Client: The target is a PH domain-containing protein from Microbacteriaceae, with this sequence: MKNTDEINEWLSELKSERKSLVTKQMVLGNTGAMGALTWVLDTKADDEAVRLKINELEVKRNESMADEMAGVGYGAMIEALKWVLRPQ

The starting nanobody, numbered sequentially along its chain, is: EVQLQASGGGLVQAGGSLRLSCAASGRTVSRINTAWFRQAPGKEREFVTAIRGYTGSTSYTDSVKGRFTISRDNAKNTVYLEMNSLKPEDTAVYYCATSPSSGYFSASYEENYNYWGQGTQVTVSS

In silico complex, binder last:
């Protein structure tokens, strides 16, 4: 899994990028990634907790298929959590 | 705040190969998403391929899968497009573009890219 410093580094970049976001998809992507990374830090999630959260979010994304913007938000959360699972 | 310089275009015979470069400044390519788009004369600009900065995930339009490879060199802060088995229909101006590092979005939608390079001409003769 990625360590706390790597996660905080990306969170810092996500915060700094807010002024460059020009589409709804960019905003939802930013918010989704920040929410997922913050959740990992706040709950001290381990590898299994992250895998379970990904599965939960995939179900929610499938339930939201008619809402393209909800799909972008869930997709961003899922991609951030998959990144967390990768080796340092 | 990101500046992009696309290069490596030229004239090549059908079946040939080219490697395009997109040199970035202002942000590191390992932290931003980078895509290649192309525009043939008289046509709309179309998505070719993308690489996500933090995840390294790649995507390709169907017509280039198996022939084109996107990659990056973090030391040179450069993204590459290796084009093999080139066809006359690959003739276009190729543009690199970047988006914020934020997670998932539709990579093929050019409105999701906020910085663009000048482009480099690729011409494939039959």
């Amino acid at each position: 899994m990625k360590n706390t410093d790597e996660i905080n580094e990306w969170l810092s970049e996500l915060k700094s990028e807010r002024k460059s976001l020009v589409t709804k998809q960019m905003v939802l992507g930013n918010t989704g990634a920040m929410g997922a990374l913050t959740w990992v830090l706040d709950t001290k999630a381990d590898d299994e907790a992250v895998r379970l959260k990904i599965n939960e979010l995939e179900v929610k994304r499938n339930e939201s298929m008619a809402d393209e913007m909800a799909g972008v938000g869930y997709g961003a959360m899922i991609e951030a959590l998959k990144w967390v699972l990768r080796p340092q | 705040e990101v500046q992009l310089q696309a290069s490596g275009g030229g004239l090549v015979q059908a079946g040939g190969s080219l490697r395009l470069s997109c040199a970035a400044s202002g942000r590191t390519v390992s932290r931003i998403n980078t895509a290649w788009f192309r525009q043939a004369p008289g046509k709309e600009r179309e998505f070719v391929t993308a690489i996500r900065g933090y995840t390294g995930s790649t995507s390709y339009t169907d017509s280039v899968k198996g022939r084109f490879t996107i990659s990056r060199d973090n030391a040179k802060n450069t993204v590459y497009l290796e084009m093999n088995s080139l066809k006359p229909e690959d003739t276009a101006v190729y543009y690199c573009a970047t988006s914020p590092s934020s997670g998932y979005f539709s990579a093929s939608y050019e409105e999701n890219y906020n910085y663009w390079g000048q482009g480099t001409q690729v011409t494939v003769s039959s």

Consultant: All structures and changes in binding discussed here are predictions, not measurements.

Client: What does G103R do?

Consultant: Gly103, in the binder's CDR3, only grazes the target's Gly29, Ala33 and Ala76. The design scores far below the starting one, which remains the working design. With arginine, no reliable binding arrangement emerges, probably because there is no room for a long side chain against these small helical residues.

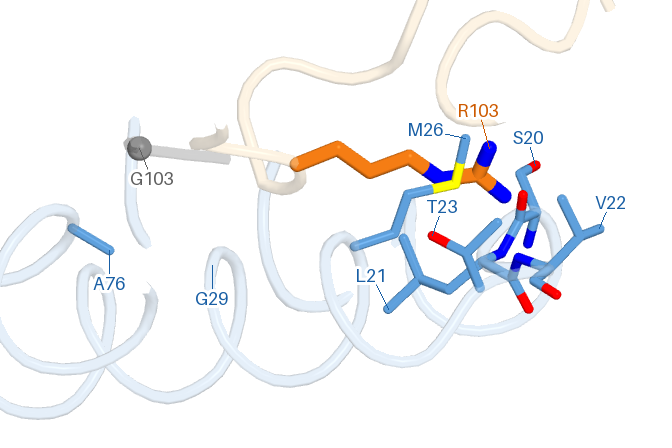
G103R near the target's Met26, Gly29 and Ala76, with the old side chain gray, the new one orange and target residues blue. These views use one predicted model apiece and draw its polar contacts as dashes; the text follows the consensus of the predictions, so the two can differ.

Client: And Y54T, in CDR2?

Consultant: Tyr54 rests against the target's Trp10 and Trp83, and its backbone hydrogen-bonds to Trp83. The mutation scores below the working design. Threonine still reaches Trp10 and makes a backbone hydrogen bond to the target's Arg86, but loses Trp83. A broad ring seems better suited to spanning two tryptophans.

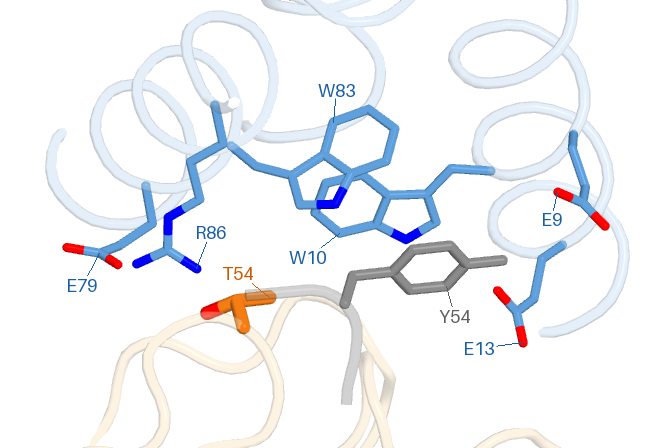
Y54T with the target's Trp10, Trp83 and Arg86.

Client: What about Y113D?

Consultant: Tyr113, in CDR3, just brushes the target's Met26. This design scores far below the working one, and the complex can no longer be placed with confidence. So light a contact hardly explains that. The ring may support the loop's shape, or the added charge may be unwelcome near an acidic target.

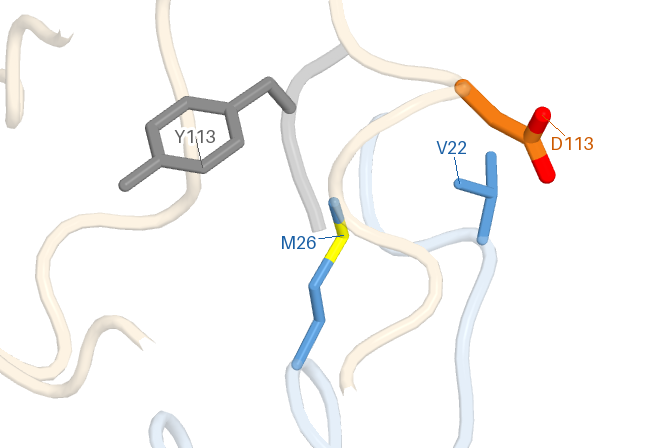
Y113D with the target's Val22 and Met26.

Client: Suppose that position stays neutral, with Y113Q?

Consultant: Replacing the same ring beside the target's Met26 again scores far below the working design. Glutamine makes no lasting target contact, and two distant salt bridges disappear: binder Arg27 to target Glu17, and binder Arg31 to target Glu13. Since neutral and acidic replacements both suffer, loss of the ring's structural support is the likelier cause.

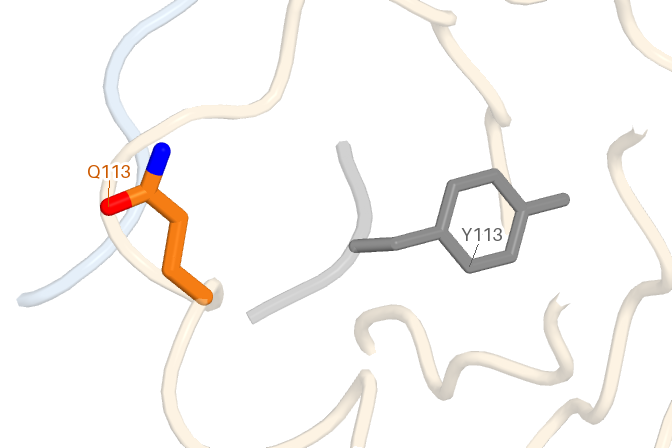
Y113Q, with no target residue near enough to be drawn.

Client: How does Y104R fare?

Consultant: Tyr104, in CDR3, lies along a target helix, over Gly75, Ala76 and Glu79. Its replacement scores far below the working design and yields no dependable model of the complex. Arginine could in principle pair with Glu79, but the shallow surface left by glycine and alanine probably suits a flat ring better.

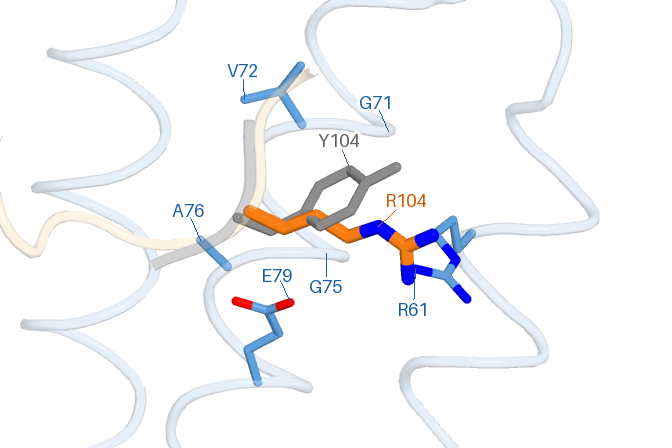
Y104R with the target's Gly75, Ala76 and Glu79.

Client: What happens with R31F, in CDR1?

Consultant: Arg31 forms salt bridges with the target's Glu9 and Glu13. With phenylalanine, the design scores below the working one. The ring touches both glutamates but cannot balance their charge, which likely accounts for the drop. The binder's Tyr54 and Ser106 also lose backbone hydrogen bonds to the target.

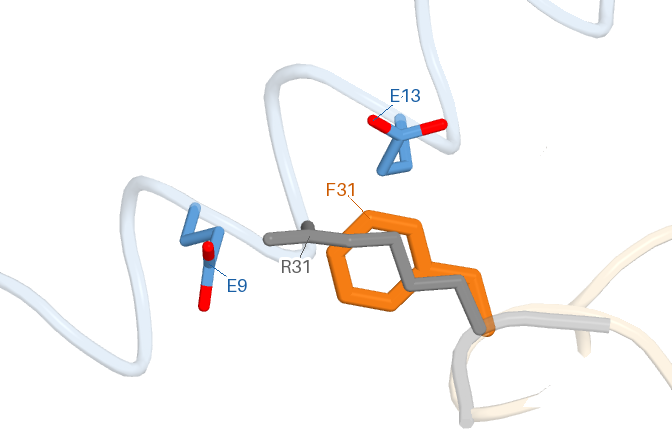
R31F with the target's Glu9 and Glu13.

Client: And F105M?

Consultant: Phe105, in CDR3, makes only glancing contact with the target's Gln25 and Val72. The result scores about level with the working design, so phenylalanine stays. Methionine settles against the target's Met26, and the binder's Tyr104 picks up target Val72. In this setting, one hydrophobic side chain can apparently stand in for another.

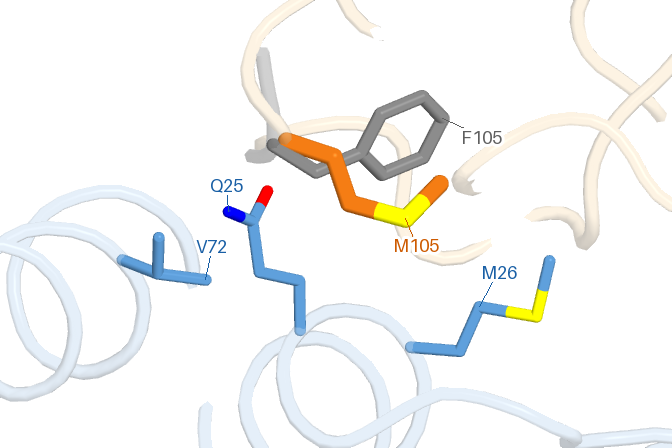
F105M with the target's Gln25, Met26 and Val72.

Client: What comes of S101N?

Consultant: Ser101, in CDR3, hydrogen-bonds to the target's Trp10 and Glu17, holding Glu17 through its backbone too. The mutation scores about the same as the working design and is not kept. Asparagine lies against the target's Leu21 and Met26, while the binder's Ser102 takes over bonding to Trp10 and Glu17. That handover may explain why little changes.

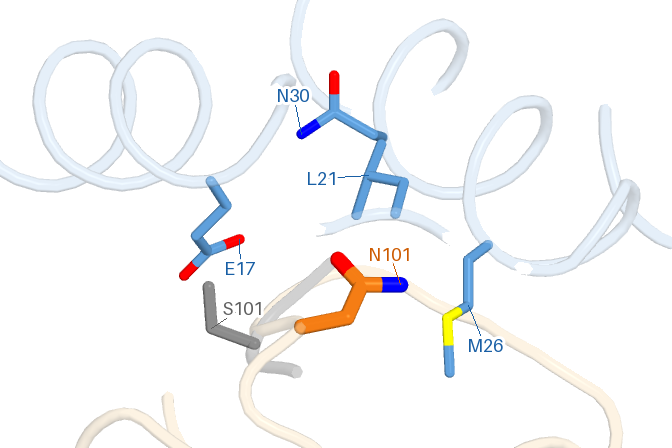
S101N with the target's Glu17, Leu21 and Met26.

Client: What about its neighbor, with S102T?

Consultant: In the working design, Ser102 leans on the target's Asn30. This design scores above it and takes its place. Thr102 hydrogen-bonds to the target's Trp10 and Glu17, adding a backbone bond and close packing with Glu17. The binder's Ser101 shifts to target Met26, and its Thr55 gains a hydrogen bond to target Glu79, although its Arg27 loses the bridge to Glu17. Threonine keeps the hydroxyl and adds a methyl group, which plausibly fills space and steadies this arrangement.

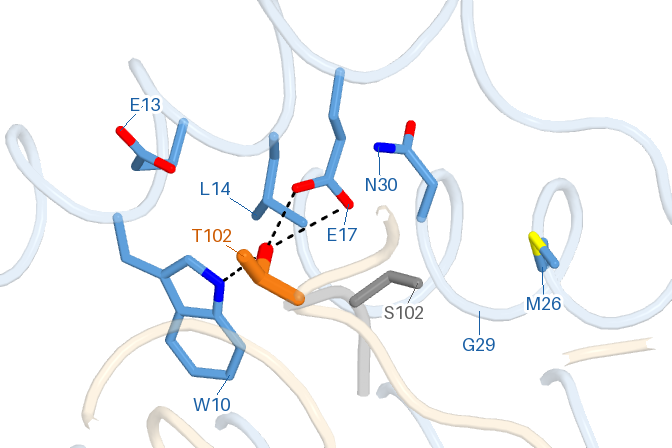
S102T with the target's Trp10, Glu17 and Asn30.

Client: Back in CDR2, what does G56E do?

Consultant: Gly56 has only a faint contact with the target's Arg86, a loop residue. The mutation scores above the working design, which now becomes G56E+S102T. Glutamate lies alongside Arg86 and forms a salt bridge with it. No other contact changes, so this new charge pair is the likely source of the predicted gain in binding.

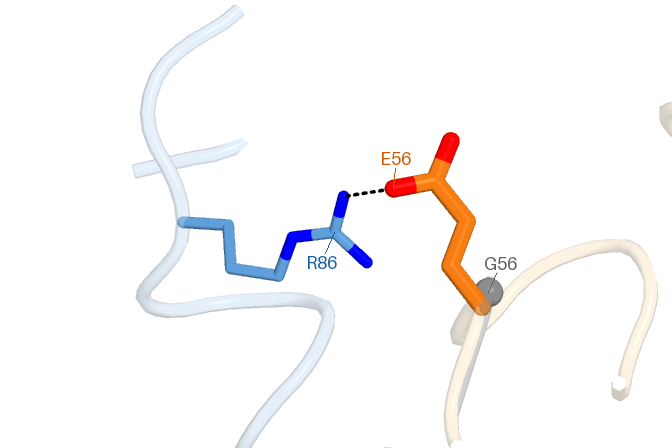
G56E with the target's Arg86.

Client: And an acid in CDR3, with N112D?

Consultant: Asn112 hydrogen-bonds to the target's Thr23 and Gln25. The design scores below the working one. Aspartate bonds to both and also presses against them and target Met26, but the binder's Phe105 and Ser106 lose their hold on Gln25. Swapping an amide that can donate hydrogen bonds for a charged acceptor may unsettle this polar network.

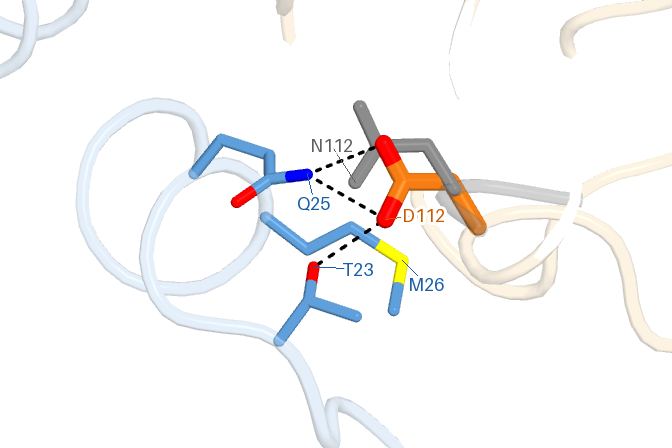
N112D with the target's Thr23, Gln25 and Met26.

Client: How about E111S?

Consultant: Glu111, in CDR3, only skims the target's Thr23 and Met26 in the working design. Serine there scores below it. The same faint contacts remain, and the binder's Asn112 gains one with Met26, so the contacts do not explain the loss.

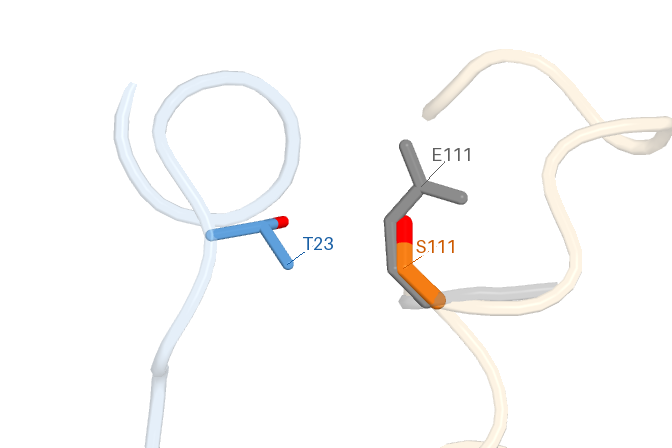
E111S with the target's Thr23.

Client: What does Y109R bring?

Consultant: Tyr109, in CDR3, sits against the target's Gln25 and Glu68 and hydrogen-bonds to Glu68. The two designs score about evenly, and tyrosine is retained. Arginine makes a salt bridge with Glu68 but gives up the ring's packing, so the gain and loss seem to cancel.

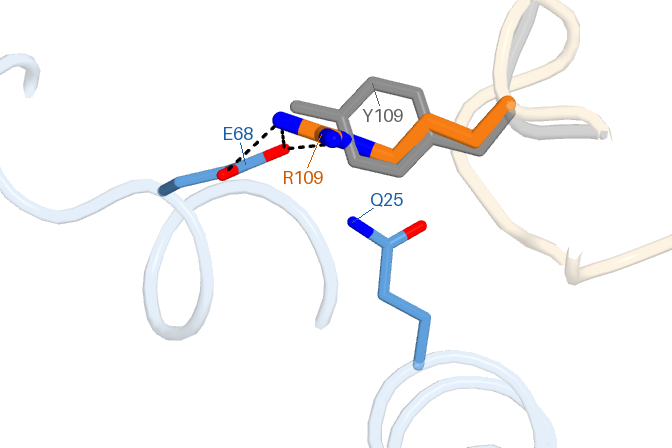
Y109R with the target's Gln25 and Glu68.

Client: What if T102S restores the original serine, with Glu56 still present?

Consultant: Thr102 is the residue bonded to the target's Trp10 and Glu17. The reversal scores far below the working design. Serine returns to the target's Asn30, and the binder's Ser101 resumes bonding to Trp10. The binder's Tyr104 and Tyr109 also lose packing with target Val72 and Glu68, respectively. Only a methyl group differs, which supports the idea that it helps seat the whole loop.

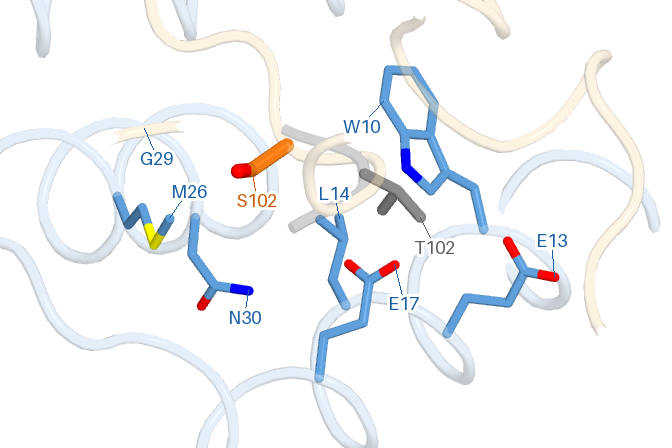
T102S with the target's Trp10, Glu17 and Asn30.

Client: And S101Q?

Consultant: Ser101 now rests against the target's Met26. With glutamine, the design scores far below the working one. The longer side chain reaches the target's Leu21 and Met26, while the binder's Pro100 loses Met26, suggesting crowding. Asparagine makes the same contacts at no clear cost, but it is shorter and has Ser102 beside it, so either length or context could matter.

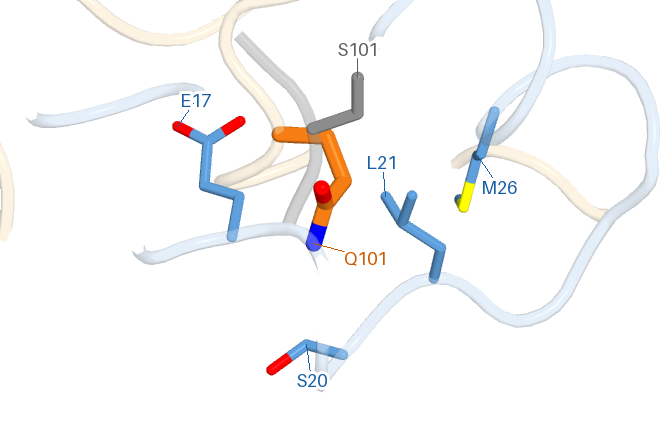
S101Q with the target's Leu21 and Met26.

Client: What happens with E56Q?

Consultant: Glu56 lies along the target's Arg86 and forms a salt bridge with it. This mutation scores far below the working design. Glutamine scarcely meets Arg86, and the binder's Thr55 loses its hydrogen bond to target Glu79. Because glutamine is nearly the same size as glutamate, the comparison points to negative charge as what this position needs.

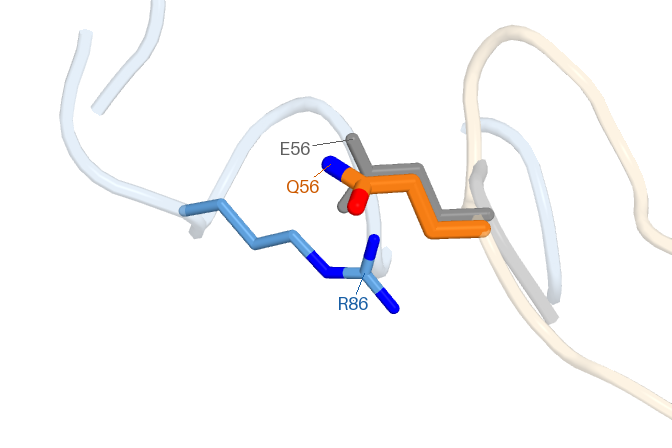
E56Q with the target's Arg86.

Client: How does F105M fare on the present working design?

Consultant: Here Phe105 sits firmly against the target's Gln25. This time the mutation scores far below the working design. Methionine only brushes Gln25, binder Thr102 loses its hydrogen bond to target Trp10, and binder Ser57 loses one to target Glu79. The ring seems to matter more in the arrangement that comes with Thr102, so a mutation tolerated in one design can be costly in another.

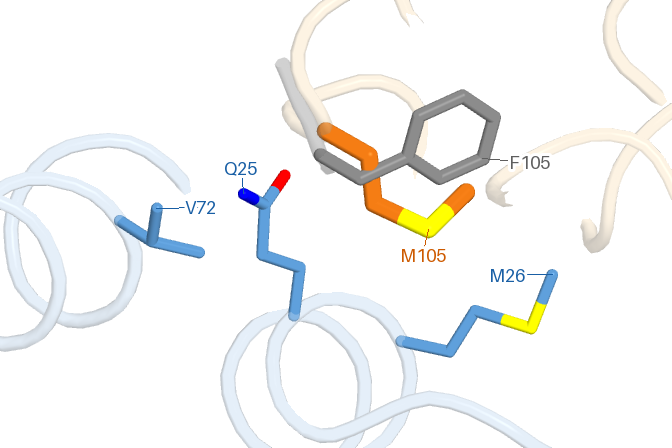
F105M with the target's Gln25, Met26 and Val72.

Client: What about P100V?

Consultant: Pro100, in CDR3, touches the target's Met26. The design scores above the working one, so the mutation is carried forward. Valine keeps Met26 and adds contact with the target's Ser20. Its branched hydrophobic side chain probably covers this patch more fully, and removing proline may also let the backbone relax.

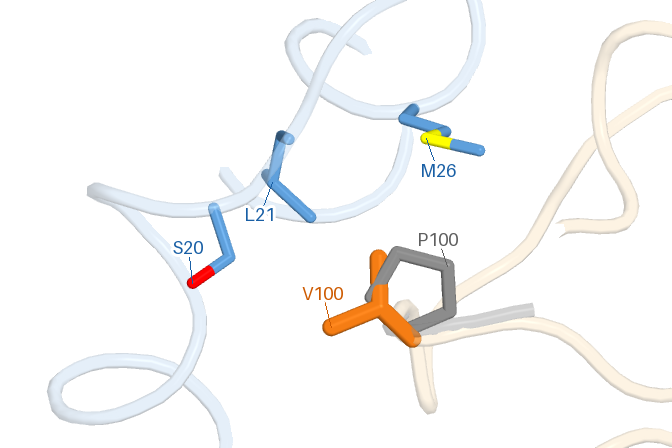
P100V with the target's Ser20, Leu21 and Met26.

Client: With Val100 in place, what does N112D do?

Consultant: Asn112 still hydrogen-bonds to the target's Thr23 and Gln25. Once more, aspartate scores below the working design. It keeps only the bond to Thr23, while binder Val100 loses target Met26 and binder Tyr104 loses target Val72. In both settings some bonding to Gln25 disappears, suggesting that the neutral amide suits this site better.

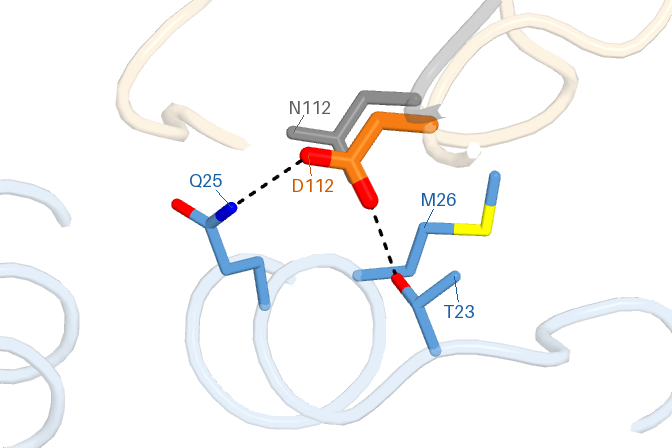
N112D with the target's Thr23, Gln25 and Met26.

Client: Which design is best overall?

Consultant: G56E+P100V+S102T, which scores far above the starting nanobody and has a confidently predicted interface. Its sequence is: EVQLQASGGGLVQAGGSLRLSCAASGRTVSRINTAWFRQAPGKEREFVTAIRGYTESTSYTDSVKGRFTISRDNAKNTVYLEMNSLKPEDTAVYYCATSVSTGYFSASYEENYNYWGQGTQVTVSS

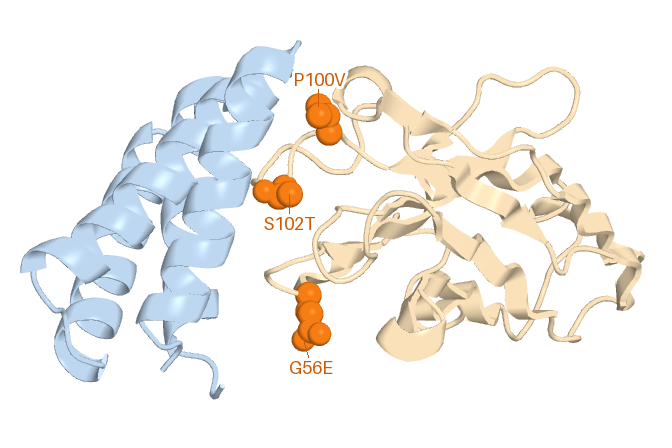
The whole final complex, with the target pale blue, the binder pale orange and the side chains that differ from the start as orange spheres.

Client: What does this target want from a binder?

Consultant: The predictions favor a closely fitted CDR3. That means threonine at binder position 102 to bond with target Trp10 and Glu17, valine at 100 against target Ser20 and Met26, a short side chain at 101 and glycine at 103. They favor binder rings at 104 over the target's Gly75 and Ala76, at 105 against its Gln25, and at 113, perhaps to support the loop. Binder Asn112 suits target Thr23 and Gln25, and either tyrosine or arginine at 109 suits target Glu68.

In the other loops, they favor matched charges, with binder Arg31 facing target Glu9 and Glu13 and binder Glu56 facing target Arg86, along with a ring at 54 across the target's two tryptophans.

They argue against long side chains at 101 and 103, aspartate at 112, neutralizing either charge pair, and replacing the rings at 54, 104, 105 and 113. Light contact with the target does not make a residue safe to change, as the binder's Gly103, Glu111 and Tyr113 all suggest.